The target was a DUF1904 domain-containing protein from Clostridium, possibly represented here by a single domain. Its binding site consisted of a helical surface and an adjoining loop, and the binder was a 117-residue nanobody.

Target sequence: MPQIKIRGLKESEVCKISKDMVDELQTLLKCPREYFTIELIPTTLIKDGEVVAPYAFVEIGWFDRGQQTQDMVAGIVTKHVLETGHESVDIMFTAFKESSYYENGMHF

Starting nanobody: EVQLVESGGGLVQPGGSLRLSCAASGGTSDIYFMGWFRQAPGKEREFVAAILYITGILAYADSVKGRFTISADNSKNTAYLQMNSLKPEDTAVYYCAKKEIGSSFDWGQGTLVTVSS

All structures and binding effects were model predictions, and experiments might show something different. Numbering ran sequentially along each chain rather than following an antibody scheme.

At the start, the binder's CDR2 residues L52, I54, T55, I57 and A59 lay along the target helix spanning D71 to E83, while its F33 met target L82 and its F105 met target S88. Framework residues contacted target K16, L82, E83, G85 and E87. Each candidate carried mutations in the nanobody and was compared with the running best, initially the starting design.

## Candidate 1: L58D

Predicted binding after L58D was worse than that of the running best. L58 had only grazed target K79 and E83, and the mutant could not be placed reliably. A carboxylate near E83 may have been unfavorable, or the leucine may have supported CDR2 itself.

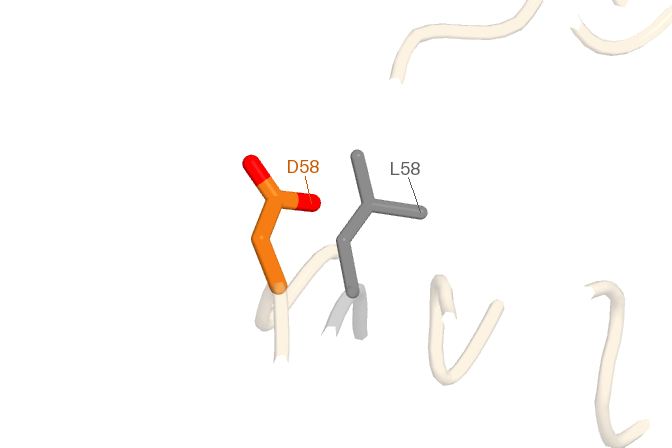
L58D, with no target residue near enough to draw; close-ups show old side chains in gray, new ones in orange and target residues in blue. Dashes in these pictures mark polar contacts in a single prediction; the text counts only contacts that most of the models share.

## Candidate 2: I57K and A59M

With I57K and A59M, binding was predicted to be compromised. I57 had rested on target G75, I76 and K79, and A59 on K79 and E83, but the mutant's pose was uncertain. Either a positive charge beside K79 or extra bulk at position 59 could have been responsible.

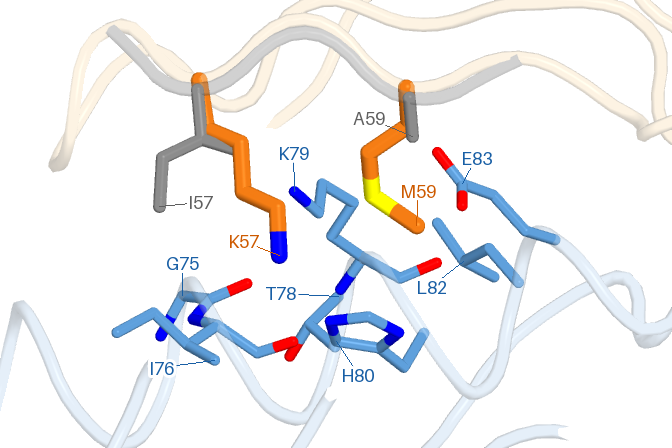
I57K and A59M overlaid on the earlier pose, near target G75, I76, K79 and E83.

## Candidate 3: Y53L and F105M

Y53L with F105M was a predicted gain for binding, and this candidate became the running best. Position 53 made no lasting target contact in either form. In CDR3, the packing of F105 against target S88 gave way to a light touch of M105 on E87, while binder I57 also reached target M72. That added nonpolar contact may have helped, but neither mutation could be credited alone.

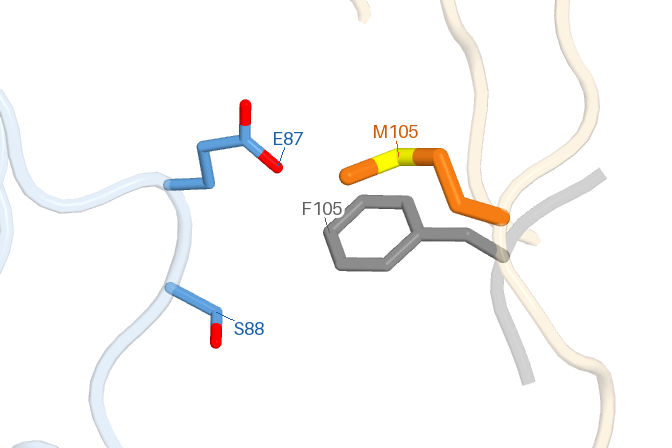
F105M beside target E87 and S88.

## Candidate 4: M105R

Modelled binding after M105R was on par with that of the running best, which was retained. Arginine replaced methionine's faint contact with a hydrogen bond to the backbone of target E87, but binder I57 lost its contact with M72. The two effects may have offset each other.

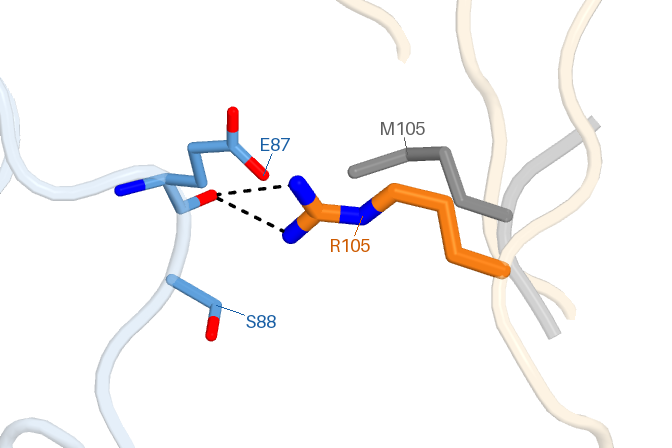
M105R beside target E87 and S88.

## Candidate 5: T55V, I101R and M105R

T55V, I101R and M105R together were predicted to improve binding, and all three were carried forward. V55 sat against target D71 and M72 as threonine had, and position 101 remained without a stable target contact. R105 again hydrogen-bonded to the E87 backbone, and the contact between binder I57 and target M72 again disappeared.

Since M105R alone had appeared neutral, the gain presumably required at least one of the other mutations. Valine exchanges threonine's hydroxyl for a methyl group, which plausibly suited the nonpolar M72.

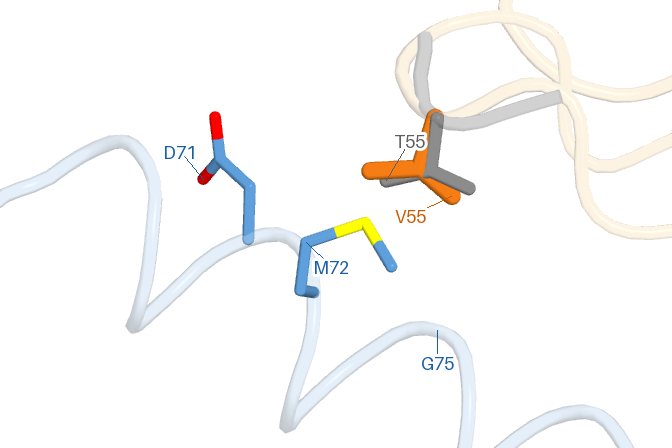
T55V beside target D71, M72 and G75.

## Candidate 6: L52D, L58D and A59D

L52D, L58D and A59D amounted to a large predicted loss for binding. L52 had covered target G75 and T78, while L58 and A59 had bordered K79 and E83. No dependable pose remained. Three carboxylates would be costly to shield from water, and those near E83 could also have been repelled.

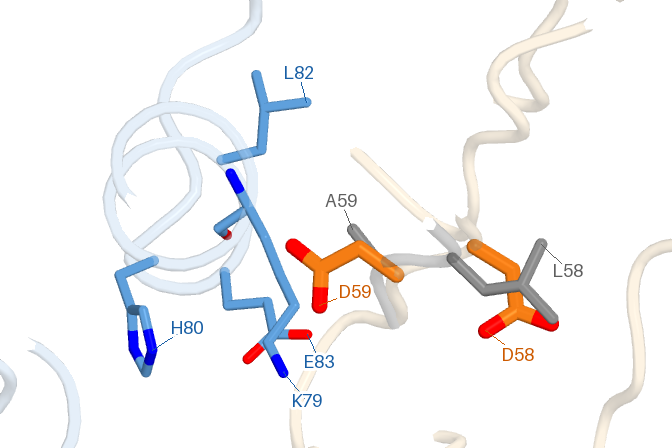
A59D and L58D overlaid on the earlier pose, near target K79, H80, L82 and E83.

## Candidate 7: V55A and A59M

Computed binding after V55A and A59M was far worse than that of the running best, and the binder's placement was uncertain. Alanine offered less surface to target D71 and M72, while methionine may have crowded the space against K79 and E83. Their effects could not be separated.

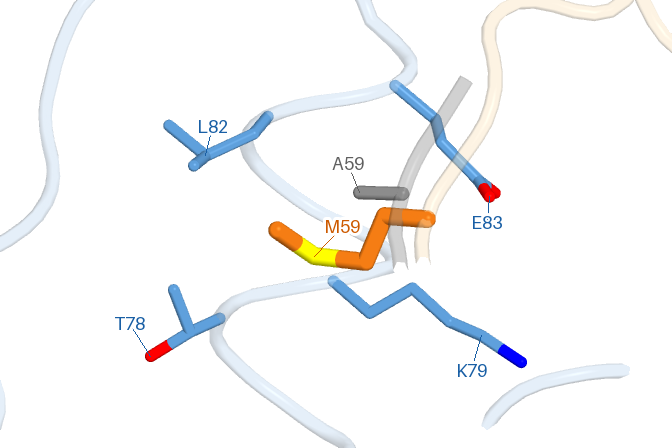
A59M near target T78, K79, L82 and E83.

## Candidate 8: V55I, A59S and R105Y

With V55I, A59S and R105Y, binding was expected to be severely compromised. These positions had contacted target D71 and M72, K79 and E83, and the E87 backbone, respectively. Added bulk at 55 or a hydroxyl at 59 might have disturbed the fit, but without a reliable pose the cause stayed open.

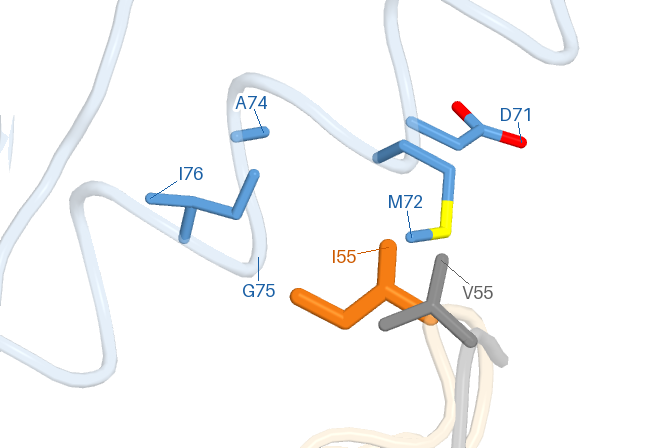
V55I overlaid on the earlier pose, near target D71, M72 and G75.

## Candidate 9: V55T and R105Y

V55T with R105Y was a predicted loss for binding. T55 still met target D71 and M72, and Y105 kept a hydrogen bond to the E87 backbone. Binder F33 and I57 even gained packing against target L82 and M72, respectively. The contacts therefore did not explain the loss, though it was consistent with a preference for valine at 55 or arginine near the acidic E87.

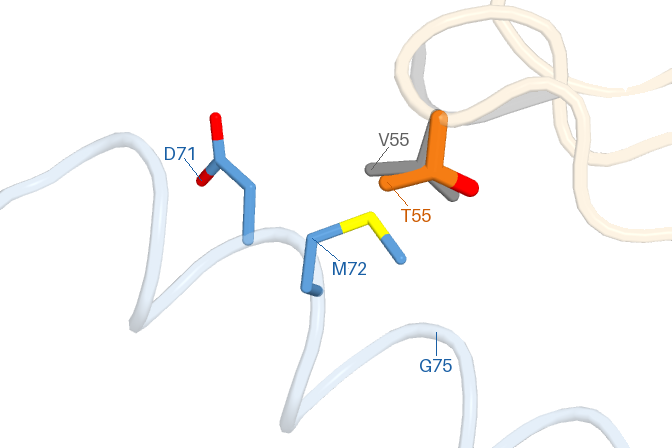
V55T beside target D71, M72 and G75.

## Candidate 10: V55L and I57N

Predicted binding after V55L and I57N fell far below that of the running best, with no trustworthy pose. Leucine changed the size and branching of the side chain facing target D71 and M72. Asparagine brought a polar amide to the largely nonpolar patch at G75 and I76, probably a poor match.

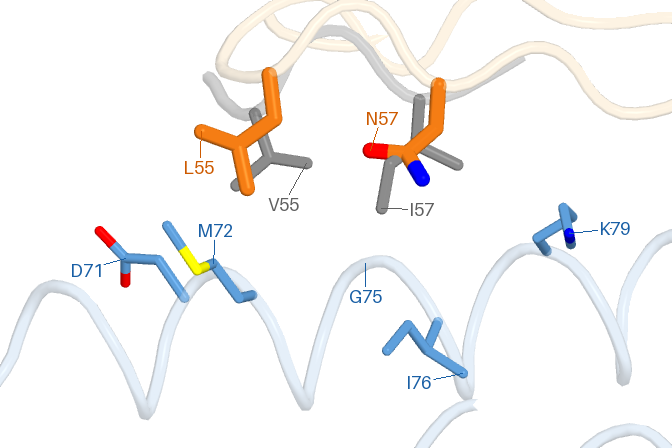
I57N and V55L near target D71, M72, G75, I76 and K79.

## Candidate 11: F33R, I57M and L58V

F33R, I57M and L58V were predicted to weaken binding greatly. F33, in CDR1, had brushed target L82, and L58 had been similarly peripheral, whereas I57 had lain against G75, I76 and K79. The mutant had no well-defined pose. A charge beside L82 or altered CDR2 packing could have contributed.

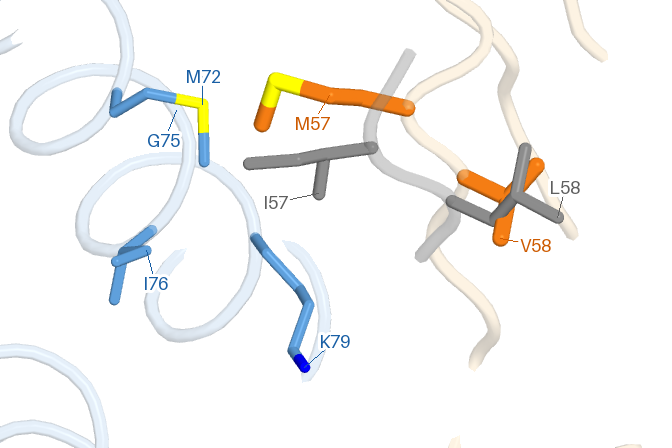
I57M and L58V overlaid on the earlier pose, near target M72, G75, I76 and K79.

## Candidate 12: A59V

A59V alone was a large predicted loss for binding. Valine kept alanine's contact with target K79 but not with E83, and the backbone of binder Y60 lost its hydrogen bond to E83. Two extra methyl groups apparently pushed the chains apart here. Such a tight space would also fit the results for the candidates containing A59M.

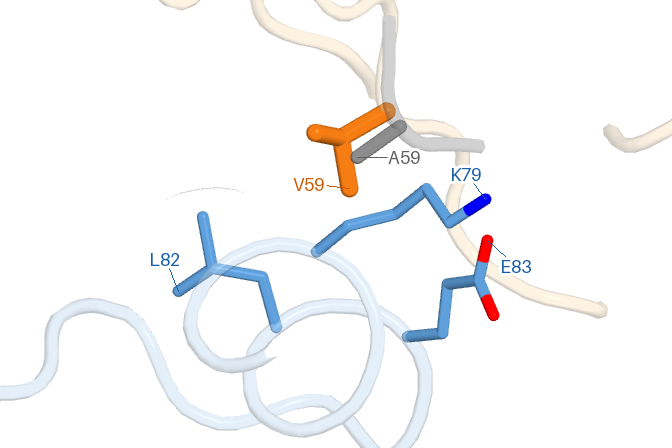
A59V beside target K79, L82 and E83.

## Candidate 13: I57V

Modelled binding after I57V was worse than that of the running best. Valine, one carbon shorter, still met target G75 and K79 but no longer reached I76. This suggested that isoleucine's extra length supplied useful hydrophobic contact.

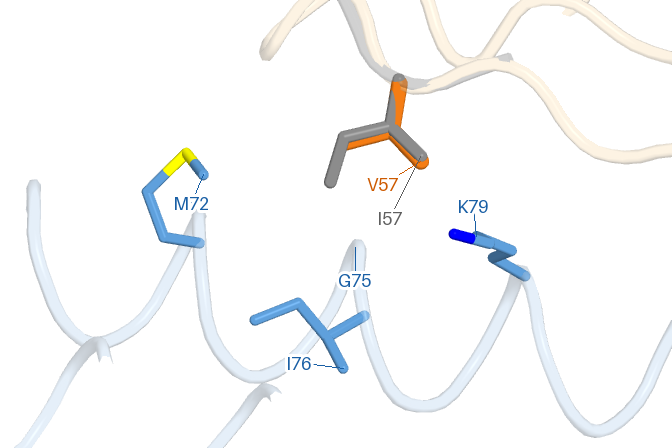
I57V beside target M72, G75, I76 and K79.

## Candidate 14: I57M and R105Q

With I57M and R105Q, binding was expected to suffer. M57 retained target G75 and I76 but lost K79, and Q105 only skimmed E87, without arginine's hydrogen bond. New packing of binder F33 on target L82 and binder L52 on target K79 apparently did not compensate.

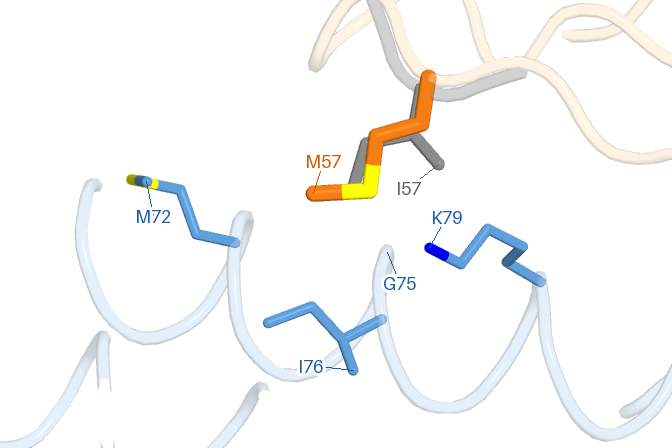
I57M beside target M72, G75, I76 and K79.

## Candidate 15: L52N

L52N was a large predicted loss for binding. Leucine had fitted against target G75 and T78, whereas asparagine made only marginal contact with G75. Glycine leaves a hollow on a helix surface, and a nonpolar side chain probably filled it better than an amide did.

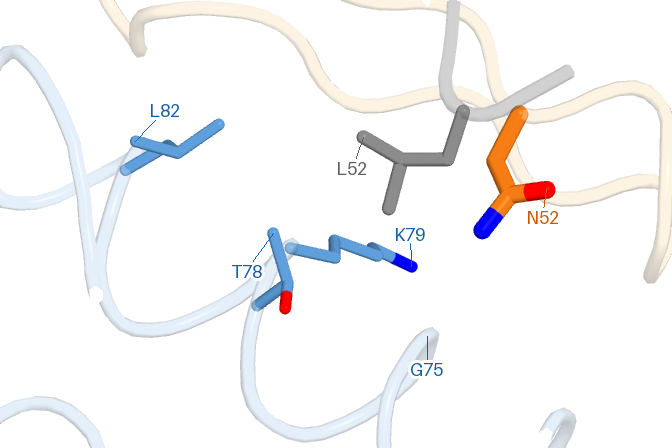
L52N near target G75, T78, K79 and L82.

## Candidate 16: K99Q

Predicted binding after K99Q was better than that of the running best, which this candidate replaced. Neither lysine nor glutamine at this CDR3 position contacted the target consistently, so the contacts offered no explanation. Removing the charge may have acted indirectly, perhaps through the loop's conformation.

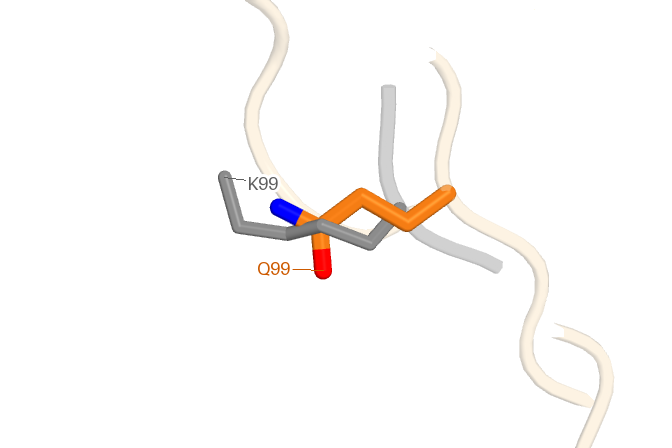
K99Q, with no target residue near enough to draw.

## Candidate 17: I54F, I57V and R105N

I54F, I57V and R105N were predicted to compromise binding badly. F54 pressed against target D71, which isoleucine had only grazed. However, V57 kept K79 while losing G75 and I76, and N105 lacked the hydrogen bond to E87. These losses plausibly outweighed any benefit from the ring.

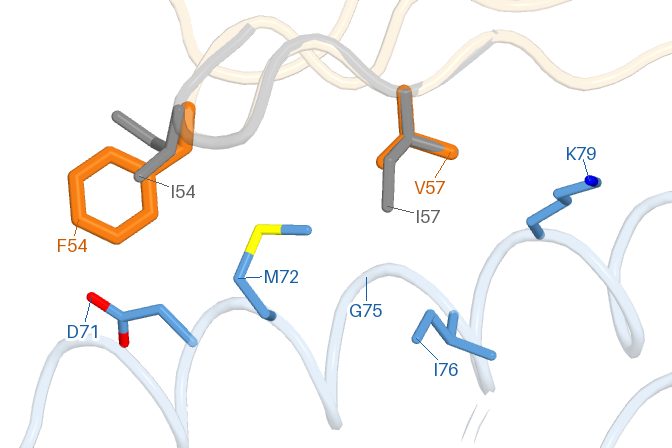
I57V and I54F near target D71, M72, G75, I76 and K79.

## Candidate 18: I57L and L58W

I57L with L58W was a predicted loss for binding. L57 kept target G75 and I76 but traded K79 for M72, and W58 engaged K79 and E83 as lightly as leucine had. Binder R45 and L52 added packing against target E87 and K79, respectively, yet this did not offset the loss. Isoleucine's particular shape may have mattered, though tryptophan could also have carried a cost.

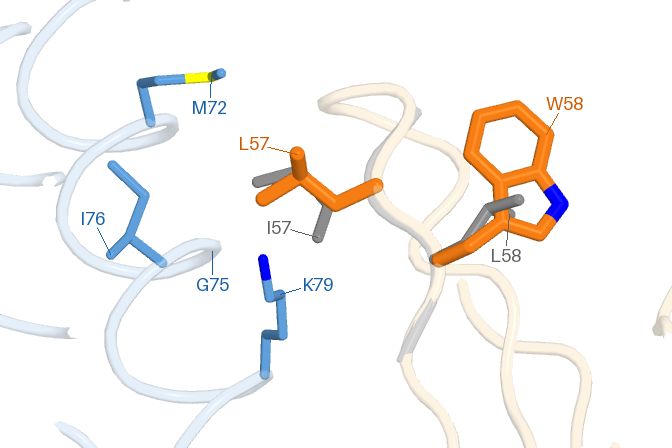
I57L and L58W near target M72, G75, I76 and K79.

## The final design and the target's preferences

Candidate 16 was the best overall, with a confidently modelled interface and far better predicted binding than the start. It carried Y53L, T55V, K99Q, I101R and F105R.

Final nanobody: EVQLVESGGGLVQPGGSLRLSCAASGGTSDIYFMGWFRQAPGKEREFVAAILLIVGILAYADSVKGRFTISADNSKNTAYLQMNSLKPEDTAVYYCAKQERGSSRDWGQGTLVTVSS

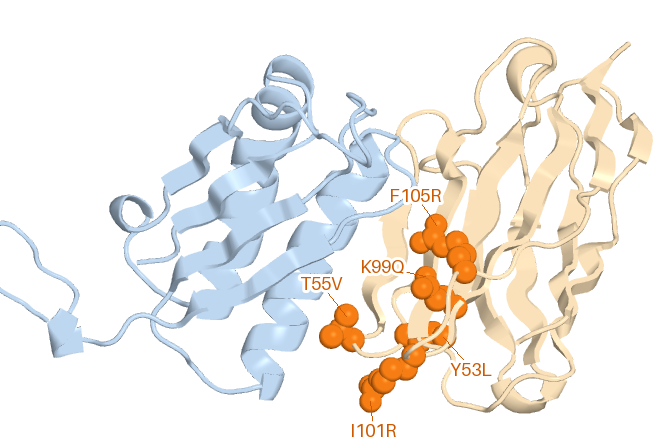
The final complex, with the target in pale blue, the binder in pale orange and side chains that differ from the start as orange spheres.

The predictions favored closely fitting, nonpolar CDR2 side chains along the target helix: leucine at 52 over G75 and T78, isoleucine at 57 across G75, I76 and K79, and a small alanine at 59 against K79 and E83. Valine at 55, facing D71 and M72, was also favored, although it was never tested alone. Arginine at 105 hydrogen-bonded to the target loop at E87, but methionine had fared similarly in a direct comparison. Glutamine was preferred to lysine at 99, for reasons that remained unclear.

The framework, never mutated, supplied the rest. Binder F37 lay against target E87 and F47 against L82, E83 and G85, while the Y60 backbone hydrogen-bonded to E83. Binder R45, D62 and K65 formed salt bridges with target E87, K16 and E83, respectively.

The predictions argued against polar or charged side chains at 52 and 57, aspartate at 58 and added bulk at 59. Even conservative replacements of I57 appeared only in candidates that fared worse, suggesting that shape mattered here as well as hydrophobicity.